Designing an antibody Fv against a cyanobacterial DUF7683 protein

The target is a DUF7683 domain-containing protein from Cyanobacteriota, possibly a single domain of it: MITHQPLVQRVIRWYDKYGDDFIGEKVLEDVNLSHLQSLFKVESINPMYDCYLIECTEQKKYLENTFSLEIYTDLYDYFIECDAI

The starting Fv, with VH and VL each numbered sequentially, is: VH: QVQLQQSGAELMKPGASVKISCKATGYTSNDYFIEWVKQRPGHGLEWIGEIYLESGYTHYNEKFKGKATFTADKSSNTAYMQLSSLTSEDSAVYYCARRDKGRPPRKLYWGQGTSVTVSS VL: DIKMTQSPSSMYASLGERVTITCKASQDIYGFLNWFQQKPGKSPKTLIYRSNRLMDGVPSRFSGSGSGQDYSLTISSLEYEDMGIYYCLQAYSKPFTFGSGTKLEIK

Predicted complex (target, then binder):
């Protein structure tokens, strides 16, 4: 079982597409990191500590279904972010 | 107010190794990246890579793999870059820059630079 | 790698003049573009982040604009202290890449 590192928290954040205003966020529970790496096309050695823009339908659908989200990429820029805790 | 202080100028011989330090002051968190950048006259600026201070995770520009090695001491908020097997092509000013993670704005705060001169 | 095409490579402008410098990315960088200034013998100073956001302490005569692949830095009324070399940097995709620079001289 691949487990999340205990020093970080994964969060989806979204911002106004026409500015940088923060709109909302949701902490992602029970994240499968290896699947997230595959979805965003990053190498398995990359722990995804940076931010990643949601760009495609596959990313949107996975995140909506897995984390019970409604994602409106025509209105907002959505990022998978990582907070140190 | 965050400041980055780099180690002093280095005069090196070909084939040697050099280690440059980059200390962040005025900041208590290790939740940031340090970017490393090479500047040579007439060759512009090149991104060497980065290190995430909290974990020591590194990402290298493929061009610099085998040349540069990043380490960090998070207890002192200090990042290090070692350059190996020095040649005249490694003579440059090397900058570190702090980049916060987790915010899309991607602000950069620059260190003062470290001059490395490789001569025989 | 994302190529950043910066123009002009150098320019002369008069005090009080409006100056515009451009960068074009080889693909969409979603506004992850920084502008910085470097004076001779000095370290770089970031002026603009995320294409159009001013860093604290940067004079309001500096502004950034653009989206997609095309970005501009504008100085609305040139002052003597604005002399130096200006660079753009895309911070969207690794490796991060720089424009070739614009040397701004006042005459």
């Amino acid at each position: 079982m691949i487990t999340h590192q205990p020093l970080v928290q994964r969060v989806i954040r979204w911002y106004d597409k026409y500015g940088d205003d923060f709109i909302g966020e949701k902490v992602l529970e029970d994240v499968n990191l290896s699947h997230l790496q595959s979805l965003f096309k990053v190498e398995s050695i990359n722990p995804m500590y940076d931010c990643y823009l949601i760009e495609c339908t596959e990313q949107k659908k996975y995140l909506e279904n897995t984390f019970s989200l409604e994602i409106y990429t025509d209105l907002y820029d959505y990022f998978i972010e990582c907070d140190a805790i | 107010q965050v400041q980055l202080q780099q180690s002093g100028a280095e005069l090196m011989k070909p084939g040697a190794s050099v280690k440059i330090s980059c200390k962040a002051t005025g900041y208590t968190s290790n939740d940031y990246f340090i970017e490393w950048v090479k500047q040579r006259p007439g060759h512009g600026l090149e991104w060497i890579g980065e290190i995430y201070l909290e974990s020591g995770y590194t990402h290298y520009n493929e061009k610099f793999k085998g040349k540069a090695t990043f380490t960090a001491d998070k207890s002192s908020n200090t990042a290090y870059m070692q350059l190996s097997s020095l040649t005249s092509e490694d003579s440059a000013v090397y900058y570190c820059a702090r980049r916060d993670k987790g915010r899309p704005p991607r602000k950069l705060y620059w260190g003062q630079g470290t001059s490395v001169t490789v001569s025989s | 790698d994302i190529k950043m095409t910066q123009s002009p490579s150098s320019m002369y402008a008069s005090l009080g003049e409006r100056v515009t410098i451009t960068c074009k990315a080889s693909q969409d960088i979603y506004g992850f573009l920084n502008w910085f200034q470097q004076k001779p013998g000095k370290s770089p100073k970031t002026l603009i982040y995320r294409s159009n956001r001013l860093m604290d302490g940067v004079p309001s005569r500096f502004s950034g604009s653009g989206s997609g692949q095309d970005y501009s830095l504008t100085i609305s009324s040139l002052e003597y202290e604005d002399m130096g070399i200006y660079y753009c940097l895309q911070a969207y995709s690794k490796p991060f890449t720089f424009g070739s620079g614009t040397k701004l001289e006042i005459k």

All structures here are computed, and every effect on binding is a prediction drawn from them, not a measurement.

Round 1 pairs VH F33N with VL R53F. VH F33 rests against target Y49 and D50, while VL R53 forms a salt bridge with target D20. It would seem that these swaps leave predicted affinity far lower. The variant has no reliable docked position, so its contacts cannot be read. Losing an aromatic surface and a charge pair together is plausibly costly, but the blame cannot be divided.

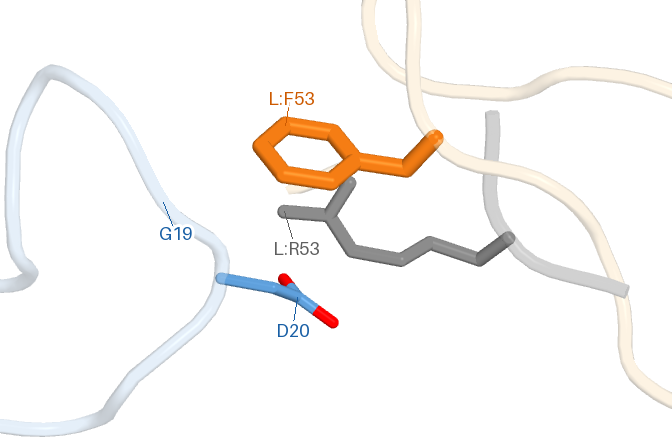
VL R53F near target G19 and D20, with the old side chain gray, the new one orange and target residues blue. The close-ups each come from a single predicted structure, whose polar contacts are dashed; a bond that most other predictions lack is treated as absent in the text.

Round 2 tries VH D31N and VH P104G on the starting design. VH D31 grazes target A84, and VH P104 packs against target Y15 and F79. In the model, the swaps render the binder less sticky. Again the docking is uncertain. Glycine removes proline's ring and frees the backbone, which may loosen CDR-H3, although the other swap could contribute.

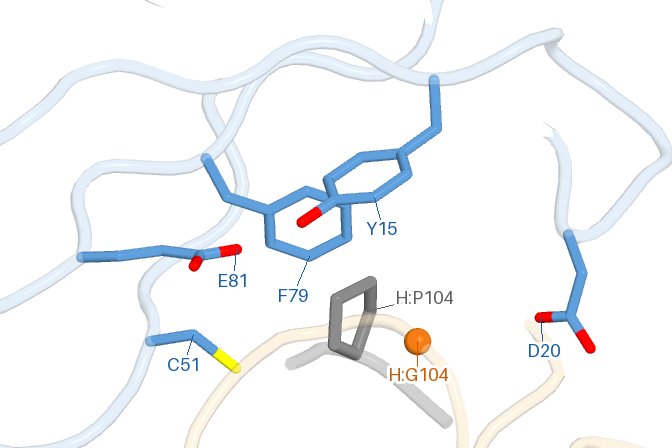
VH P104G with target Y15, D20, C51, F79 and E81.

Round 3 combines VH P104G with VH K101N. The lysine lies against target Y49 and hydrogen-bonds to the backbone of target C82. The pair is predicted to compromise affinity. There is no dependable pose to inspect, though asparagine may be too short to reach where lysine does. The starting design remains the incumbent, the best so far.

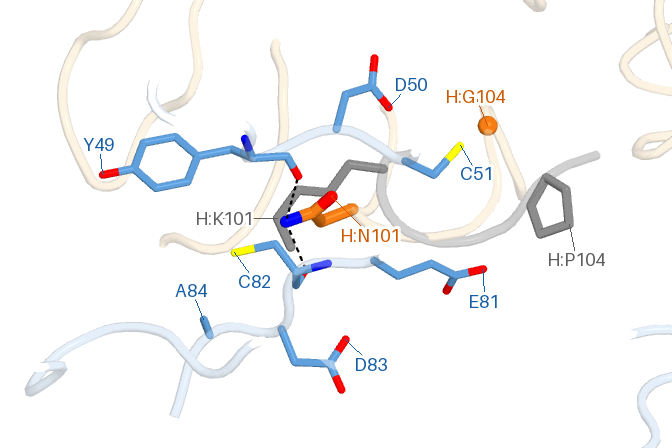
VH K101N and VH P104G with target Y49, D50, C51 and E81 through A84.

Round 4 makes VH Y52V and VL Y92S. VH Y52 packs against target Y49, and VL Y92 only brushes target E55. Following these swaps, predicted binding is greatly reduced. The model cannot place the variant with confidence. Both swaps trade a broad ring for a small side chain, so lost packing is a reasonable guess.

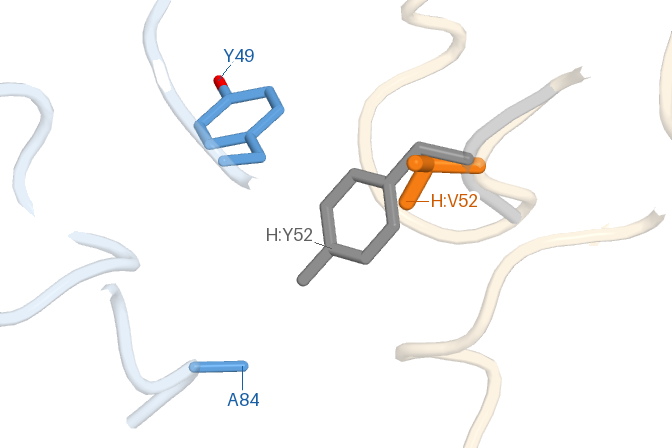
VH Y52V, laid onto the earlier design's pose, with target Y49 and A84.

Round 5 introduces VH E54L and VL Y30S. VH E54 has no consistent partner, and VL Y30 skims target L53 and E55. Set against the incumbent, the variant is predicted to bind tighter, and both swaps are carried forward. VH L54 now packs on target P6, and VL S30 hydrogen-bonds to target E55. Leucine suits a nonpolar proline ring, and a small hydroxyl side chain suits a nearby carboxylate, so either may supply the gain.

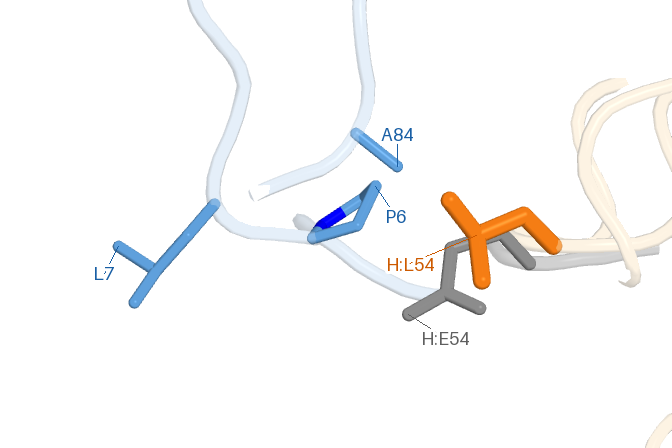
VH E54L with target P6, L7 and A84.

Round 6 tests VH P104N and VL Y92I. In the new incumbent, VH P104 sits against target D20, while VL Y92 both packs on and hydrogen-bonds to target E55. Edited this way, the binder is expected to bind less strongly. VH N104 finds no lasting contact, and VL I92 packs on target F79 instead. Isoleucine cannot replace the tyrosine's hydrogen bond, which may explain part of the drop.

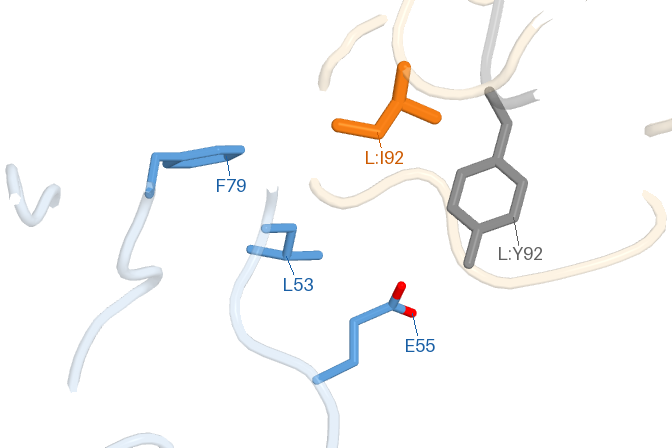
VL Y92I with target L53, E55 and F79.

Round 7 brings VH P105D and VL F32G. VH P105 lies on target C51 and F79, and VL F32 on target L53 and F79. It would seem that the pair lowers predicted affinity. Neither new residue holds a contact. VH R103 gains a salt bridge to target D20, but VH K101 loses a hydrogen bond to the target Y49 backbone, and VL Y49 stops packing on target D20. Uncovering the hydrophobic patch around target F79 is the likely cost.

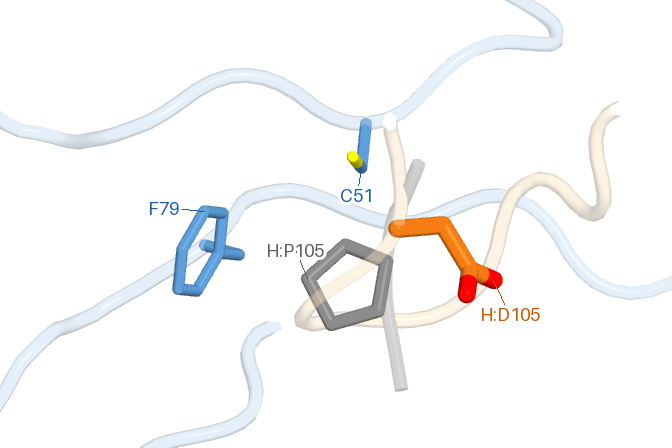
VH P105D with target C51 and F79.

Round 8 takes VH P104G alone, changing the proline that rests on target D20. The modelled binder becomes less sticky. The glycine makes only glancing contact with target C51, F79 and E81. This time the loss belongs to one swap, suggesting that proline's ring, its stiffness or both are useful here.

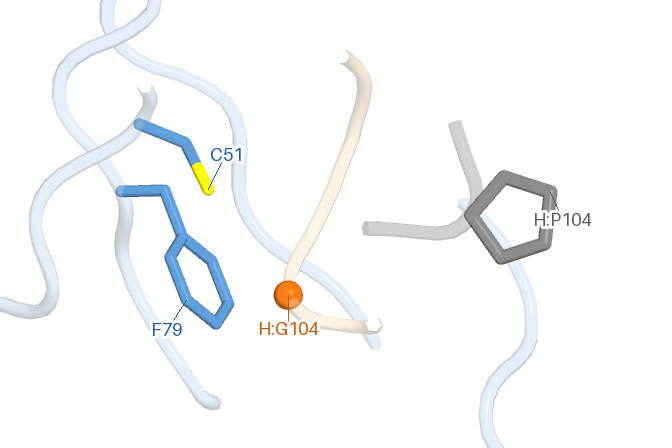
VH P104G, with the old binder laid onto the new pose, beside target C51 and F79.

Round 9 joins VH F33H to VH R103E. VH F33 packs on target Y49 and D50, while VH R103 packs on target Y15 and sits near the like charge of target R13. The swaps severely compromise predicted affinity. VH H33 hardly reaches its former partners, and VH E103 lies against target Y15 and F22. Any relief from repulsion is apparently outweighed, perhaps by weaker packing at VH 33 or by adding an acid to an already acidic surface.

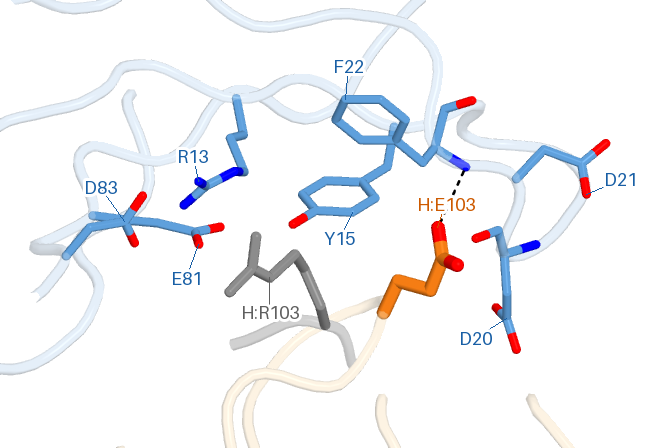
VH R103E with target R13, Y15, D20, D21, F22, E81 and D83.

Round 10 couples VH S55N with VH R103K, again replacing the arginine on target Y15. VH S55 touches target H4, P6 and Y49 and shares a backbone hydrogen bond with that histidine. Following the swaps, computed binding is reduced. VH N55 packs on and hydrogen-bonds to target Y49, and VH K103 lies against target R13. VH L54 leaves target P6, and VL Y49 comes off target D20. One new hydrogen bond probably cannot repay so much lost packing.

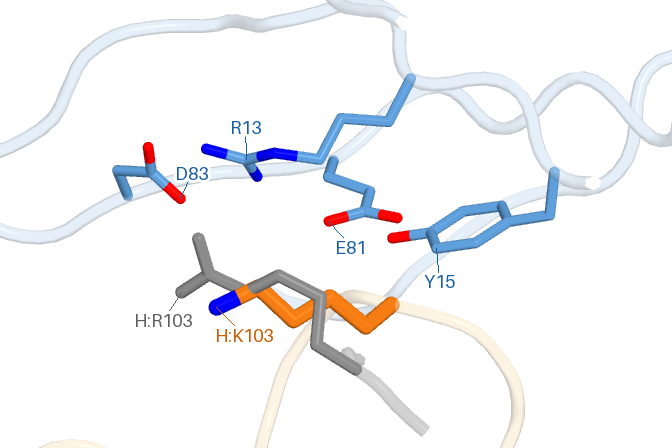
VH R103K with target R13, Y15, E81 and D83.

Round 11 changes the same serine, beside target H4, P6 and Y49, with VH S55L alone. Against the incumbent, this variant is predicted to bind tighter, and it takes over. The leucine packs on target P6 and Y49, plausibly giving both rings a better nonpolar partner. The gain comes despite losing the target H4 contacts, the packing of VH L54 on target P6, and the VH F33 packing and VH K101 hydrogen bond at target Y49.

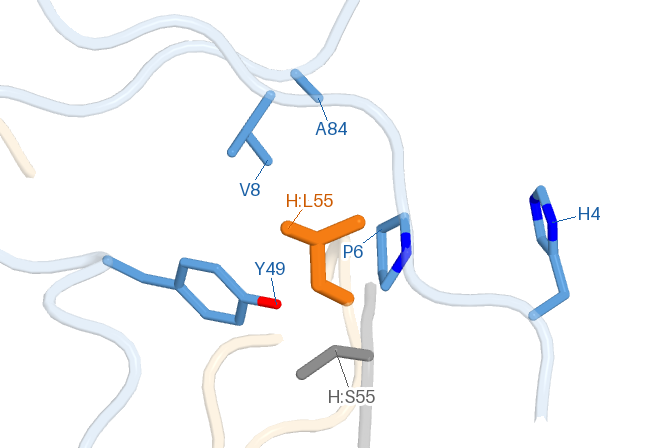
VH S55L with target H4, P6, V8, Y49 and A84.

Round 12 is VH K101P. Here the lysine packs on target D50 and hydrogen-bonds to the target C82 backbone. With this swap, the binder should bind less strongly, according to the prediction. The proline only brushes target Y49, D50 and C51. VH P104 moves from target D20 to target Y15 and F79, while VH R103 leaves target Y15 and F22. Like the earlier asparagine, proline lacks lysine's reach and charge, which may be what this position needs.

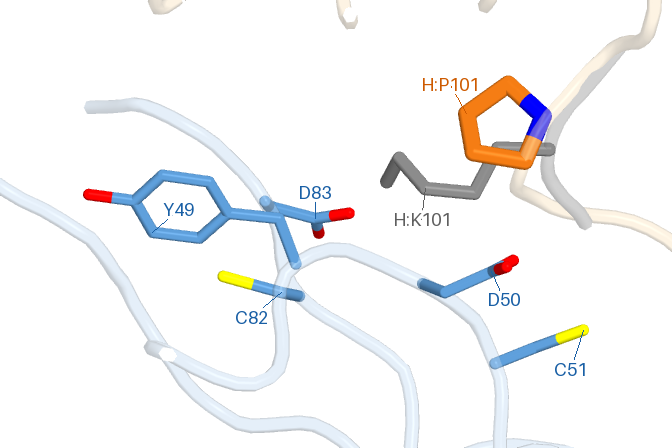
VH K101P with target Y49, D50, C51, C82 and D83.

Round 13 applies VH R103S and VL Y49N. VH R103 lies on target Y15 and F22, and the framework residue VL Y49 packs on and hydrogen-bonds to target D20. It would seem that predicted affinity stays about where it was, so the incumbent stands. VL N49 loses touch with the target, but VH S103 hydrogen-bonds through its backbone to target Y15 and packs on target C51 and F79. VH P104 also gains target Y15. Gains and losses may simply cancel.

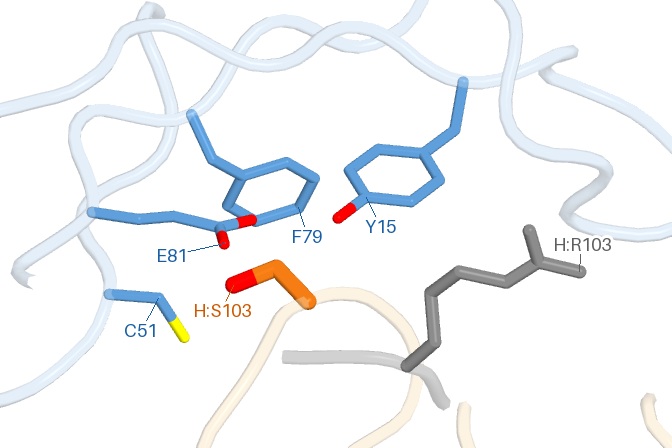
VH R103S, with the old binder laid onto the new pose, beside target Y15, C51, F79 and E81.

Round 14 makes VH K107I, at a position with no regular target contact. In the model, the swap renders the binder less sticky. The isoleucine has no partner either. VH P105 gains target C51, while VH R103 slips off target F22 and VL Y49 off target D20. The effect is presumably indirect, and the contacts do not clearly explain it.

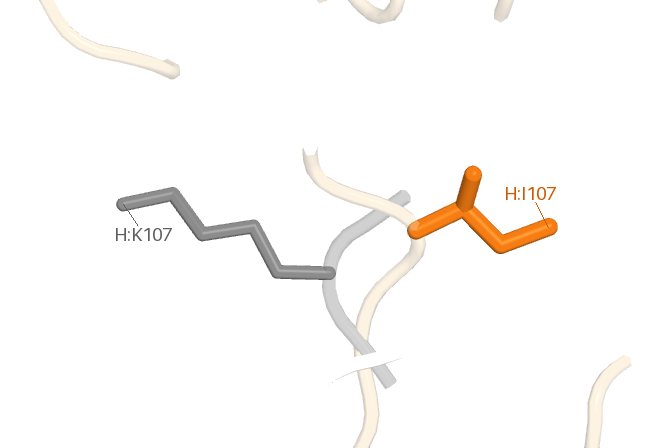
VH K107I, with the old binder laid onto the new pose and no target residue close enough to draw.

Round 15 tries VH K107I together with VH P105Q, replacing a proline that packs on target F79. The pair boosts predicted affinity, and both swaps enter the incumbent. VH Q105 merely grazes target D20, and VH I107 still has no partner. VH P104, however, leaves target D20 for target Y15, C51 and F79, as VH R103 withdraws from target Y15 and F22. Since VH K107I alone did worse, the glutamine makes the difference in this background, perhaps by letting the loop seat its remaining proline on the hydrophobic patch.

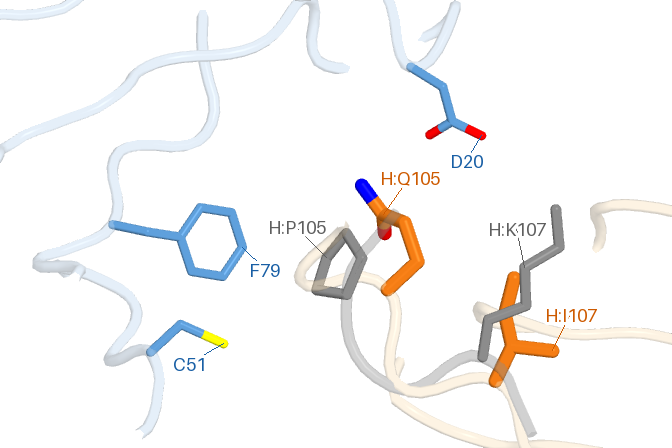
VH P105Q and VH K107I with target D20, C51 and F79.

Round 16 is VL S30R, at the serine that hydrogen-bonds to target E55. Following the swap, predicted binding is sharply reduced. The arginine makes no salt bridge and only skims target L53 and E55. VH P104 loses target Y15 and F79, and VH R106 loses its hydrogen bond to the target C51 backbone, although VH R103 picks up target Y15 and a salt bridge to target D20. Like the original tyrosine, arginine may be too bulky to fit well here.

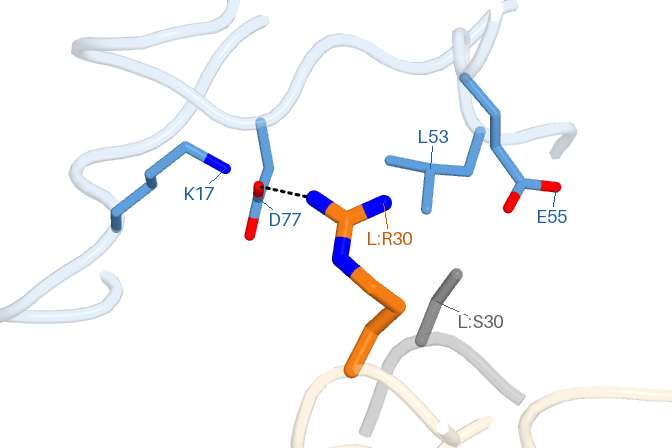
VL S30R with target K17, L53, E55 and D77.

Round 17 pairs VH S29F with VH P104R. The serine has no stable contact, while the proline covers target Y15, C51 and F79. Compared with the incumbent, the variant is predicted to bind more weakly. VH F29 finds no partner. VH R104 keeps target Y15 and F79 and adds a salt bridge to target E81, while VH K101 gains packing on target Y49 and VH Q105 a hydrogen bond to target D20. These contacts do not account for the loss, which might reflect a floppier loop or the phenylalanine's bulk.

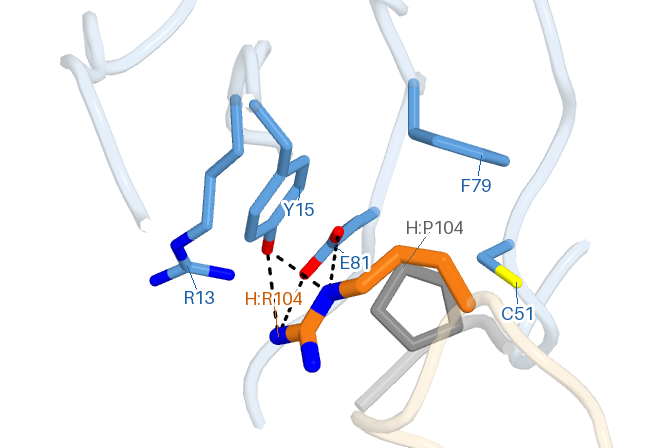
VH P104R with target R13, Y15, C51, F79 and E81.

The best design overall is the one from round 15, carrying VH E54L, S55L, P105Q and K107I with VL Y30S. Its interface is confidently modelled, and its predicted binding is far better than the start's. Its sequence is: VH: QVQLQQSGAELMKPGASVKISCKATGYTSNDYFIEWVKQRPGHGLEWIGEIYLLLGYTHYNEKFKGKATFTADKSSNTAYMQLSSLTSEDSAVYYCARRDKGRPQRILYWGQGTSVTVSS VL: DIKMTQSPSSMYASLGERVTITCKASQDISGFLNWFQQKPGKSPKTLIYRSNRLMDGVPSRFSGSGSGQDYSLTISSLEYEDMGIYYCLQAYSKPFTFGSGTKLEIK

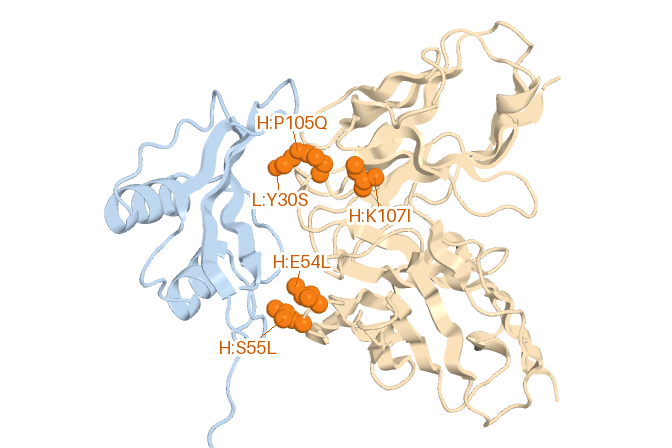
The final complex, with the target pale blue, the binder pale orange and side chains that differ from the start as orange spheres.

The predictions favor nonpolar cover for two parts of this target. Around target P6, N46, P47 and Y49, that means leucine at VH 55 and the rings of VH Y52 and Y57, with VH F33 nearby on target D50. Across target Y15, C51, L53 and F79, it means proline at VH 104 and phenylalanine at VL 32, with the loop apparently helped by glutamine at VH 105.

The favored design also meets the target's acids with basic residues or hydroxyls. VH R99 and VL K94 pair with target D50, VL R50 with target D77, and VL R53 with target D20, while VL S30 and Y92 hydrogen-bond to target E55. VH K101 and R106 reach the backbone of target C82 and C51, respectively. Several of these residues were never varied, so their value is inferred from the structure, as is any penalty for VH E50 lying near target D50.

The predictions argue against glycine at VH 104, proline at VH 101 and a bulky residue at VL 30. Shrinking the aromatics at VH 33, VH 52, VL 32 or VL 92 also looks unwise, though those swaps were tested only in pairs. An extra salt bridge is no assurance of tighter predicted binding, especially when existing packing is lost along the way.